A binder for this site on glucosyl-3-phosphoglycerate synthase from Alicyclobacillaceae faces a mixed chemical surface. A helix and a nearby strand display greasy and aromatic side chains, with hydroxyl groups among them and charged residues around them. Covering such a patch displaces water from polar and nonpolar groups alike.

The target sequence is: MAPESHNCEGGQRPVKVCVLIPAWNEADRIDQTILAVRTLDIVDEIWVIDDGSTDDTYRVSMEAGARVIRHSTNYGKGAALYSGMLVADADIVVFLDADLCETAVECEKLIRPLLEDRCDMTIGQLPKPLKGGFGLVKNFARGGIRKLGGIEVQAPLSGQRALNRRVLDAIGNLGSGYGVEVGMTIDAARKGMRLLEVEVNMKNREYGRDLRGFVHRGKQLIQIARVLLSRWQMR

The starting binder is a nanobody: EVQLVESGGGLVQPGGSLTLSCAASGFDVSESNTAWYRQAPGKKRELVAYIADTGETDYMKSVKGRFTISRDNAKNSVYLQMNSLRAEDTAVYYCAAIVPALASLYWGQGTLVTVSS

Computed backbone of the complex, before any changes:
């Protein structure tokens, strides 16, 4: 961060940092995630976007100290993040998964580079995937970002990110699923924002270890393809 | 095509009242999250109030008790009733909406509110 050292224009304002946590039926883990984030002095607010949960996600989030927006039904992560961005009156916004538990404390590593003005968006690189390599979905996203955004990113599908106000104003329609991450990366890159990938020791739920993982990957590819097509049409 | 059009701004004396209107087209406000923002000259844009698709509302501390956000589904509009206006409420007020089904954020053009003698 490059703080203004000139106070002749009405003084300095503290940089406000807000964490946004989209959640759907995460009552069993979201309190640990919120409490971990609350240990960080640099975080001013925590918003949970309860995306139509049918369990105790709302109550547990409130009791853990988060502010909560509730959706009437499940609209998906993109919608949840946008609802959070609508109310996040902050200079830096951090997107975190609801199921990180105590590892959410690692988001400090995402925030610090923005506070130091070293970048406009950080993307969290989680530890190596348990499956030991690049997936089809990840490689498709990387290729799309390279073609349409002109940059190479190693963790294109990471939902663990911190964004400053410049990036928040630059991103357009995010789509759904992993399209959200791909879309914001392309939009930020096209506007010349500085992106930085940061290693974070975060753990979330594993997906794709059962027979349903193949169908899920197909849905993710379609979601990414829609976002890529939209950006291609805008040239 | 989605549009948000604010109206109702103007010049008002301290202690007075105004009602801002945000008329929406291209989507149903009953299925949206809507907020009012304001931006005074030389200041950052700030959240004033929001209303969720559930009907739940919240307000910034300095306007709580003076401002009321509401929604009229039949007119497809969102309102901000501003009472007990103060000079510091002078700003351009913007309507913003998230249509969750579209995963998109939309902004209106703004309407100016000036509170002065």
């Amino acid at each position: 961060m490059a703080p203004e050292s000139h106070n002749c224009e009405g003084g300095q304002r503290p940089v406000k940092v807000c964490v946004l946590i989209p959640a759907w039926n995460e009552a069993d883990r979201i309190d640990q995630t919120i409490l971990a984030v609350r240990t960080l002095d640099i975080v001013d607010e925590i918003w949970v976007i309860d995306d139509g949960s049918t369990d105790d996600t709302y109550r547990v989030s409130m009791e853990a100290g988060a502010r909560v927006i509730r959706h009437s039904t499940n609209y998906g992560k993109g919608a949840a993040l946008y609802s959070g961005m609508l109310v996040a009156d902050a200079d830096i916004v951090v997107f975190l998964d609801a199921d990180l538990c105590e590892t959410a404390v690692e988001c400090e590593k995402l925030i610090r580079p923005l506070l130091e003005d070293r970048c406009d968006m950080t993307i969290g690189q989680l530890p190596k995937p348990l499956k030991g390599g690049f997936g089809l979905v990840k490689n498709f996203a990387r290729g799309g970002i390279r073609k349409l955004g002109g940059i190479e990113v190693q963790a294109p599908l990471s939902g663990q990110r911190a964004l400053n106000r410049r990036v928040l104003d630059a991103i357009g329609n995010l789509g759904s699923g992993y399209g959200v991450e791909v879309g914001m990366t392309i939009d930020a890159a096209r506007k010349g924002m500085r992106l930085l990938e940061v290693e974070v020791n975060m753990k979330n739920r594993e997906y794709g270890r059962d027979l349903r993982g193949f169908v899920h990957r197909g849905k993710q590819l379609i979601q990414i393809a829609r976002v890529l097509l939209s950006r291609w049409q805008m040239r | 095509e989605v549009q948000l059009v604010e109206s109702g701004g103007g010049l008002v004396q301290p202690g007075g009242s105004l009602t801002l209107s945000c008329a929406a087209s291209g989507f149903d406000v009953s299925e949206s999250n809507t907020a009012w923002y304001r931006q005074a000259p030389g200041k950052k844009r700030e959240l004033v109030a929001y209303i969720a698709d559930t009907g739940e509302t919240d307000y910034m501390k300095s306007v709580k008790g003076r401002f009321t956000i509401s929604r009229d589904n039949a007119k497809n509009s969102v309102y901000l009733q501003m009472n007990s206006l103060r000079a510091e409420d002078t700003a351009v007020y913007y309507c913003a909406a998230i249509v969750p089904a579209l995963a998109s954020l939309y902004w209106g053009q703004g309407t100016l509110v000036t509170v002065s003698s």

All structures here are computed, and every verdict on binding comes from a prediction about the interface rather than a measurement. Residues are numbered sequentially along each chain, not by an antibody scheme. Each mutant is built on and compared with the best design so far, called the reference.

The first mutant changes Ile98 to Asn in the binder's CDR3 loop and is predicted to bind better. Isoleucine rests against Tyr82 and Leu86 of the target helix. Asparagine keeps both contacts and adds a hydrogen bond to the target's Ser83. The likely lesson is that a polar side chain of similar size can occupy the same space while giving a covered hydroxyl a partner. This mutant becomes the reference.

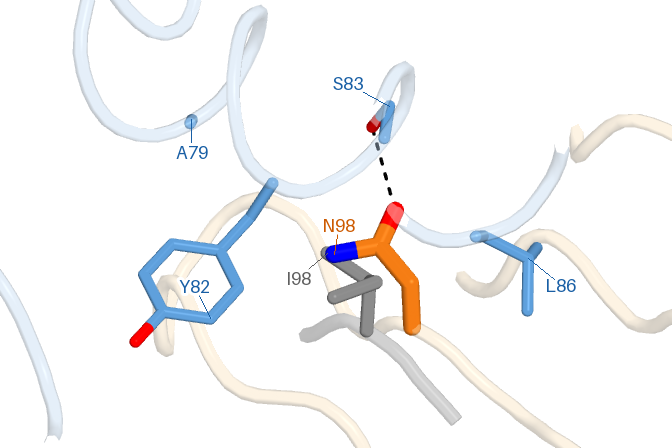
Ile98 to Asn, with the old side chain in gray, the new one in orange and target residues Ala79, Tyr82, Ser83 and Leu86 in blue. In every panel, a dashed line is a polar contact in that particular model; some don't hold up in repeat predictions, and the text doesn't count them.

Further along CDR3, Ser104 to Asn is predicted to be neutral. The serine's hydrogen bond to target Asn173 disappears, and the asparagine only grazes target Tyr82. Meanwhile the backbone of binder Leu102 picks up a hydrogen bond to Asn173, which may compensate. The reference keeps its serine.

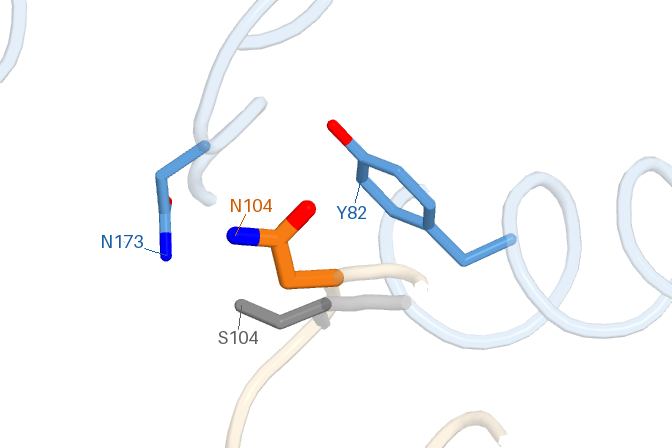
Ser104 to Asn, beside target Tyr82 and Asn173.

Combining Tyr50 to Trp in CDR2 with Asn98 to Tyr is expected to reduce affinity sharply. Tryptophan meets the same target residues as before: Trp47, Ile69 and Val87. Tyr98 lies against target Ala79 and Tyr82, giving up the Ser83 hydrogen bond and the Leu86 contact. A ring may be too bulky there, although the effects of the two mutations cannot be separated. Neither is kept.

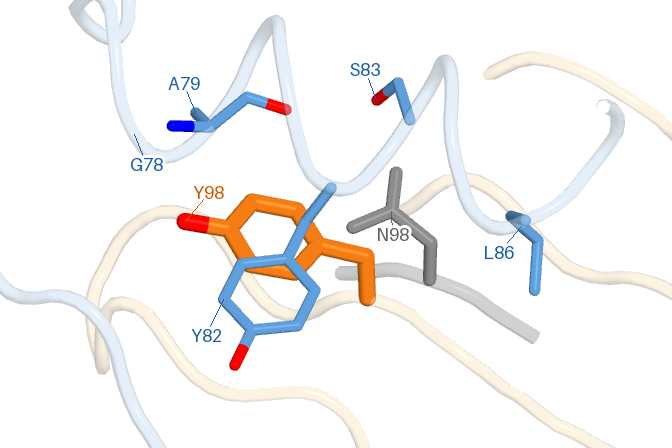
Asn98 to Tyr, among target Gly78, Ala79, Tyr82, Ser83 and Leu86.

Ala96 to Phe, at the base of CDR3, underperforms badly in silico. Alanine makes only glancing contact with target Leu86, and with phenylalanine the nanobody cannot be placed reliably on the target. There may be no room for a ring, since a light contact need not imply an empty pocket. Alanine stays.

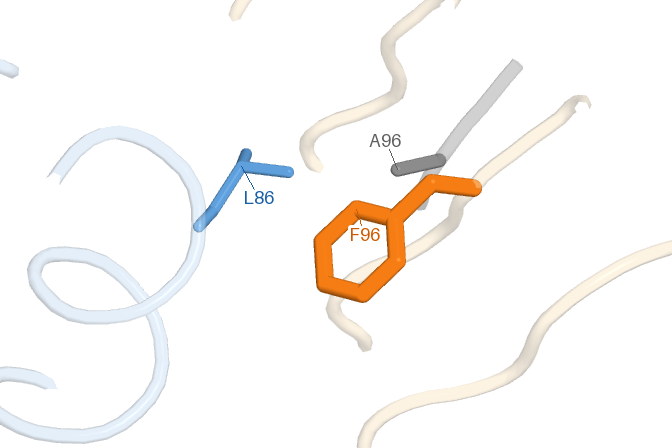
Ala96 to Phe, next to target Leu86.

A CDR3 pair, Pro100 to Lys and Leu105 to Trp, is computed to be strongly unfavorable. In the reference, the proline sits against target His71 and Tyr75, while the leucine covers Tyr82, Met85 and Leu86. The mutant has no trustworthy bound structure and is discarded. A charge at one packing position or extra bulk at the other could be responsible.

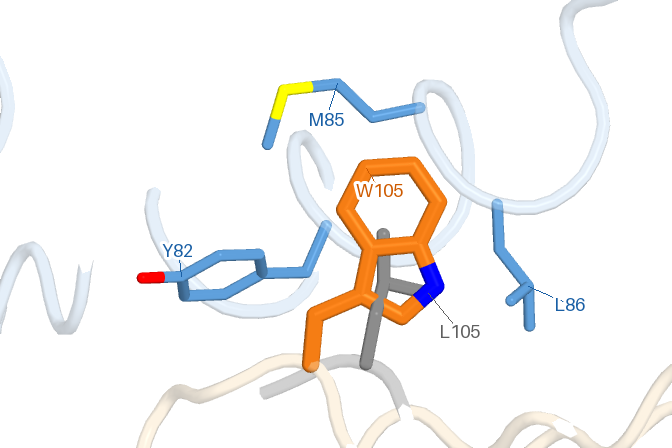
Leu105 to Trp, with target Tyr82, Met85 and Leu86.

The mutant carrying Asn98 to Ile and Ser104 to Gln is predicted to bind worse. Isoleucine still fits against the target helix but cannot hydrogen-bond to Ser83, and glutamine only brushes target Tyr82 and Asn173. Given the first mutant, the reversal at 98 probably accounts for at least part of the loss. The reference stands.

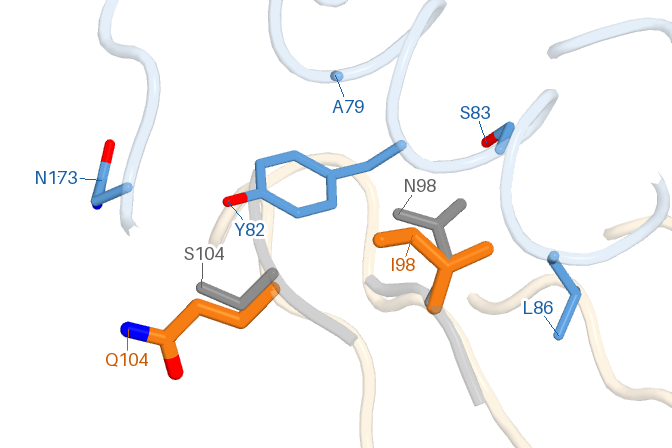
Asn98 to Ile and Ser104 to Gln, with target Ala79, Tyr82, Ser83, Leu86 and Asn173.

Pro100 to Leu outperforms the reference in silico. Leucine touches the same target rings as proline, His71 and Tyr75, and its longer, more adaptable hydrocarbon may cover them better. Neighboring contacts shift too: binder Asn33 gains a hydrogen bond to His71 and binder Thr54 settles against that ring, though Asn98 loses touch with target Leu86. Leu100 joins Asn98 in the new reference.

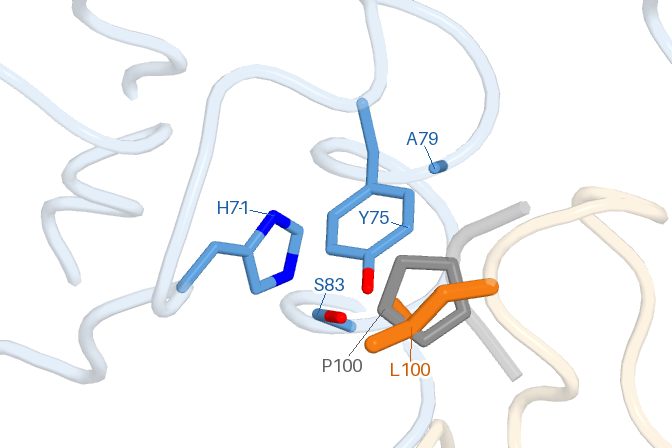
Pro100 to Leu, with target His71, Tyr75, Ala79 and Ser83.

Glu56 to Val in CDR2, together with Ser104 to Tyr, leaves predicted binding about the same. Valine forfeits a salt bridge to target Arg70 and finds no lasting partner. Tyrosine lies against target Tyr82, Gly172 and Asn173, where the current reference's serine makes little contact. A loss and a gain may cancel, or both may be minor. Neither mutation is carried forward.

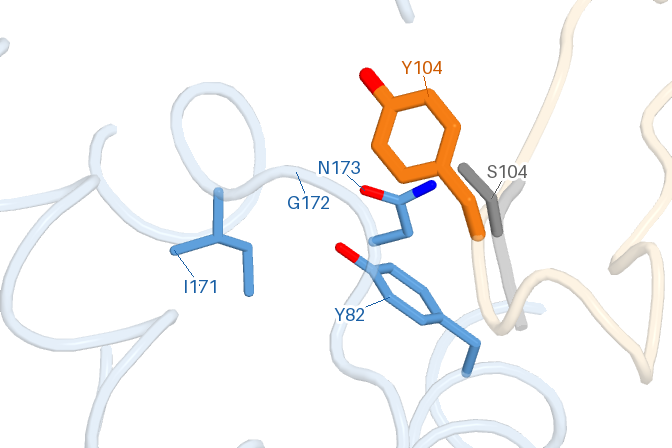
Ser104 to Tyr, near target Tyr82, Ile171, Gly172 and Asn173.

Thr54 to Trp in CDR2, paired with Leu102 to Tyr in CDR3, is predicted to be highly deleterious. Threonine contacts target His71 and Ser72, whereas tryptophan leans on Arg70 and Ser72, and the salt bridge from binder Glu56 to Arg70 is lost. Position 102 only skims the target with either side chain. Crowding of CDR2 by the indole is plausible but not tested alone, and both mutations are dropped.

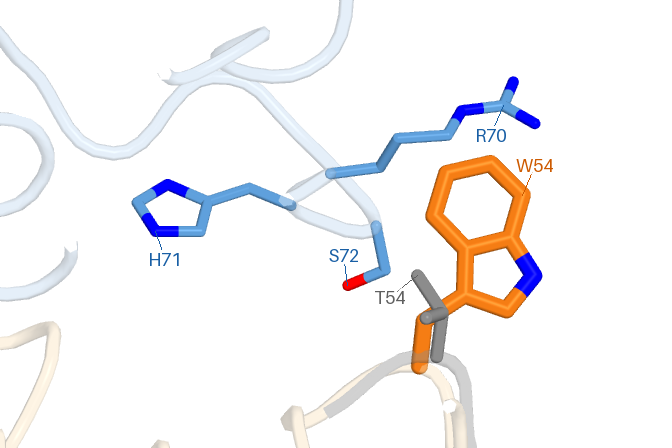
Thr54 to Trp, beside target Arg70, His71 and Ser72.

On its own, Ser104 to Gln is computed to be neutral. Glutamine now reaches target Asn173 and hydrogen-bonds to it, perhaps merely replacing an equally good bond to water. Serine remains.

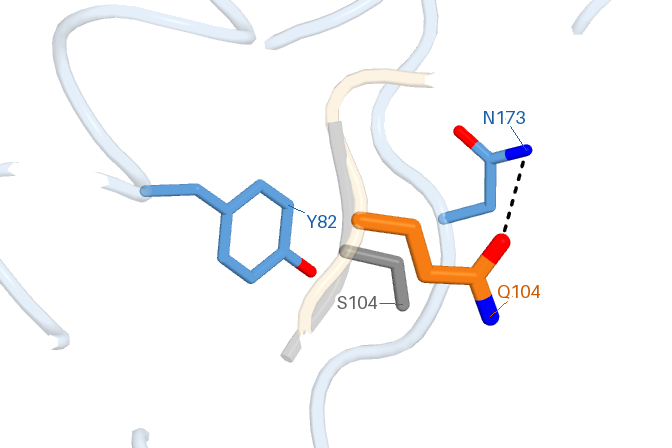
Ser104 to Gln, with target Tyr82 and Asn173.

Leu105 to Ile performs on a par with the reference in silico. Both isomers cover target Tyr82, Met85 and Leu86, suggesting that this greasy patch accepts either branching pattern. Leucine is retained.

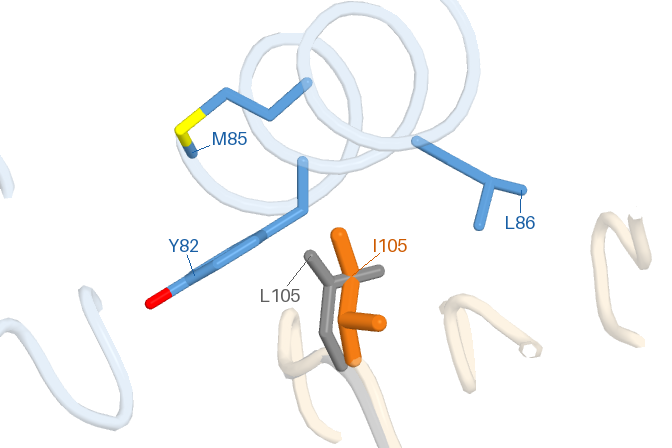
Leu105 to Ile, against target Tyr82, Met85 and Leu86.

Asn33 to Gln in CDR1, combined with Ala96 to Trp, is predicted to bind far worse. The reference's asparagine touches target Ile69 and hydrogen-bonds to His71 and Ser83, but the mutant yields no dependable placement to compare. The result echoes phenylalanine at 96 and points to bulk there, though glutamine may contribute. The reference is unchanged.

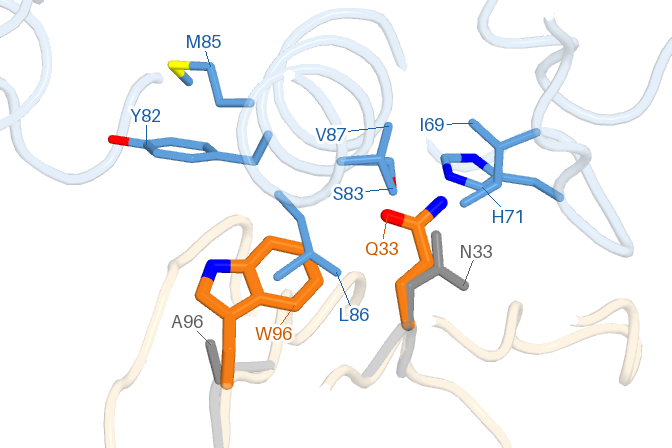
Asn33 to Gln and Ala96 to Trp, overlaid on the reference's pose, with target residues including Ile69, His71, Ser83 and Leu86.

In CDR2, Ala52 to Lys is expected to reduce affinity greatly. Alanine rests on target Ile69, while lysine abandons it and scarcely reaches Val68. Binder Tyr50 also loses Ile69, and hydrogen bonds to target His71 and the Ser72 backbone break. A long, charged side chain probably suits this nonpolar spot poorly, and it is not kept.

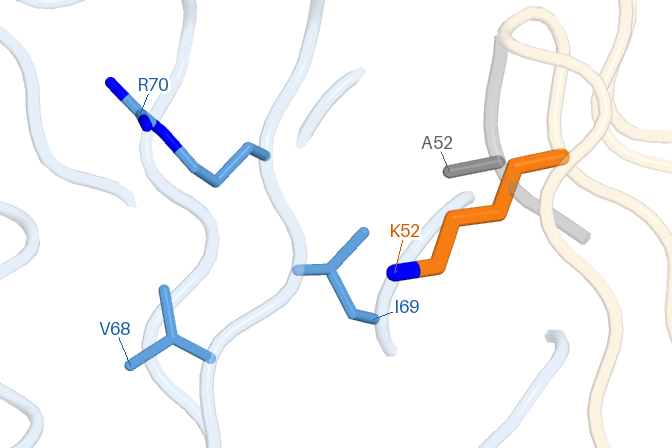
Ala52 to Lys, near target Val68, Ile69 and Arg70.

Asn33 to Val with Ala52 to Leu is predicted to be beneficial. Valine gives up both of asparagine's hydrogen bonds and sits lightly against target His71, Ser83, Leu86 and Val87. Leucine keeps the contact with target Ile69 using a larger hydrocarbon. Elsewhere, binder Ala103 gains a backbone-to-backbone hydrogen bond with target Leu174, while binder Glu56 loses its salt bridge. Better nonpolar coverage may outweigh the lost polar contacts, but neither mutation can be credited alone. Both are kept.

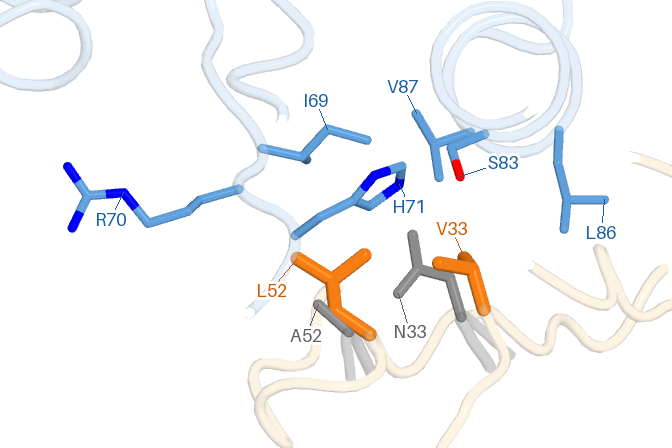
Asn33 to Val and Ala52 to Leu, with target Ile69, Arg70, His71, Ser83, Leu86 and Val87.

This mutant, carrying Val33, Leu52, Asn98 and Leu100, is the best design overall. It is predicted to bind far better than the starting nanobody, with a confidently modelled interface.

Its sequence is: EVQLVESGGGLVQPGGSLTLSCAASGFDVSESVTAWYRQAPGKKRELVAYILDTGETDYMKSVKGRFTISRDNAKNSVYLQMNSLRAEDTAVYYCAANVLALASLYWGQGTLVTVSS

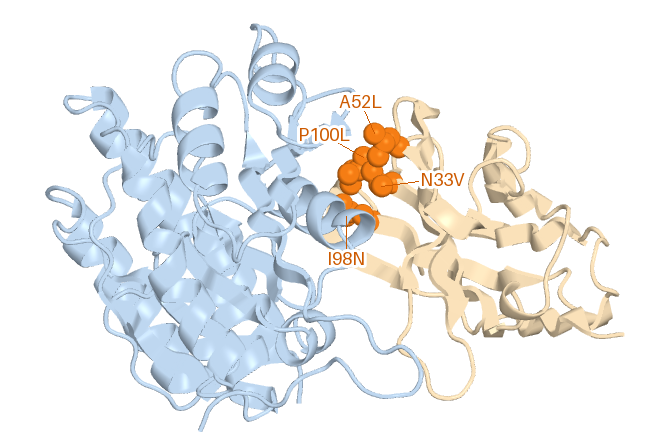
The final complex, with the target in pale blue, the binder in pale orange and side chains that differ from the start as orange spheres.

Against this target, the predictions favor medium-sized hydrophobic side chains around a well-placed polar one. Binder Leu100 covers target His71 and Tyr75, leucine or isoleucine at 105 covers Tyr82 and Leu86, and Asn98 supplies an amide for target Ser83. Val33 and Leu52 are favored as a pair, with Leu52 joining binder Tyr50 on target Ile69. Other contacts persist but go untested: binder Ala35, Tyr37 and Leu47 lie over target Leu86 and Val87, binder Asp53 hydrogen-bonds to Ser72, and binder Asp58 and Lys44 pair with Arg67 and Asp91 respectively.

Binder position 104 tolerates several side chains without clear gain, and the salt bridge from Glu56 appears dispensable. The predictions argue against large aromatics at 96 and lysine at 52. With less certainty, because they appear only in double mutants, they also discourage lysine at 100 and bulky rings at 54, 98 and 105.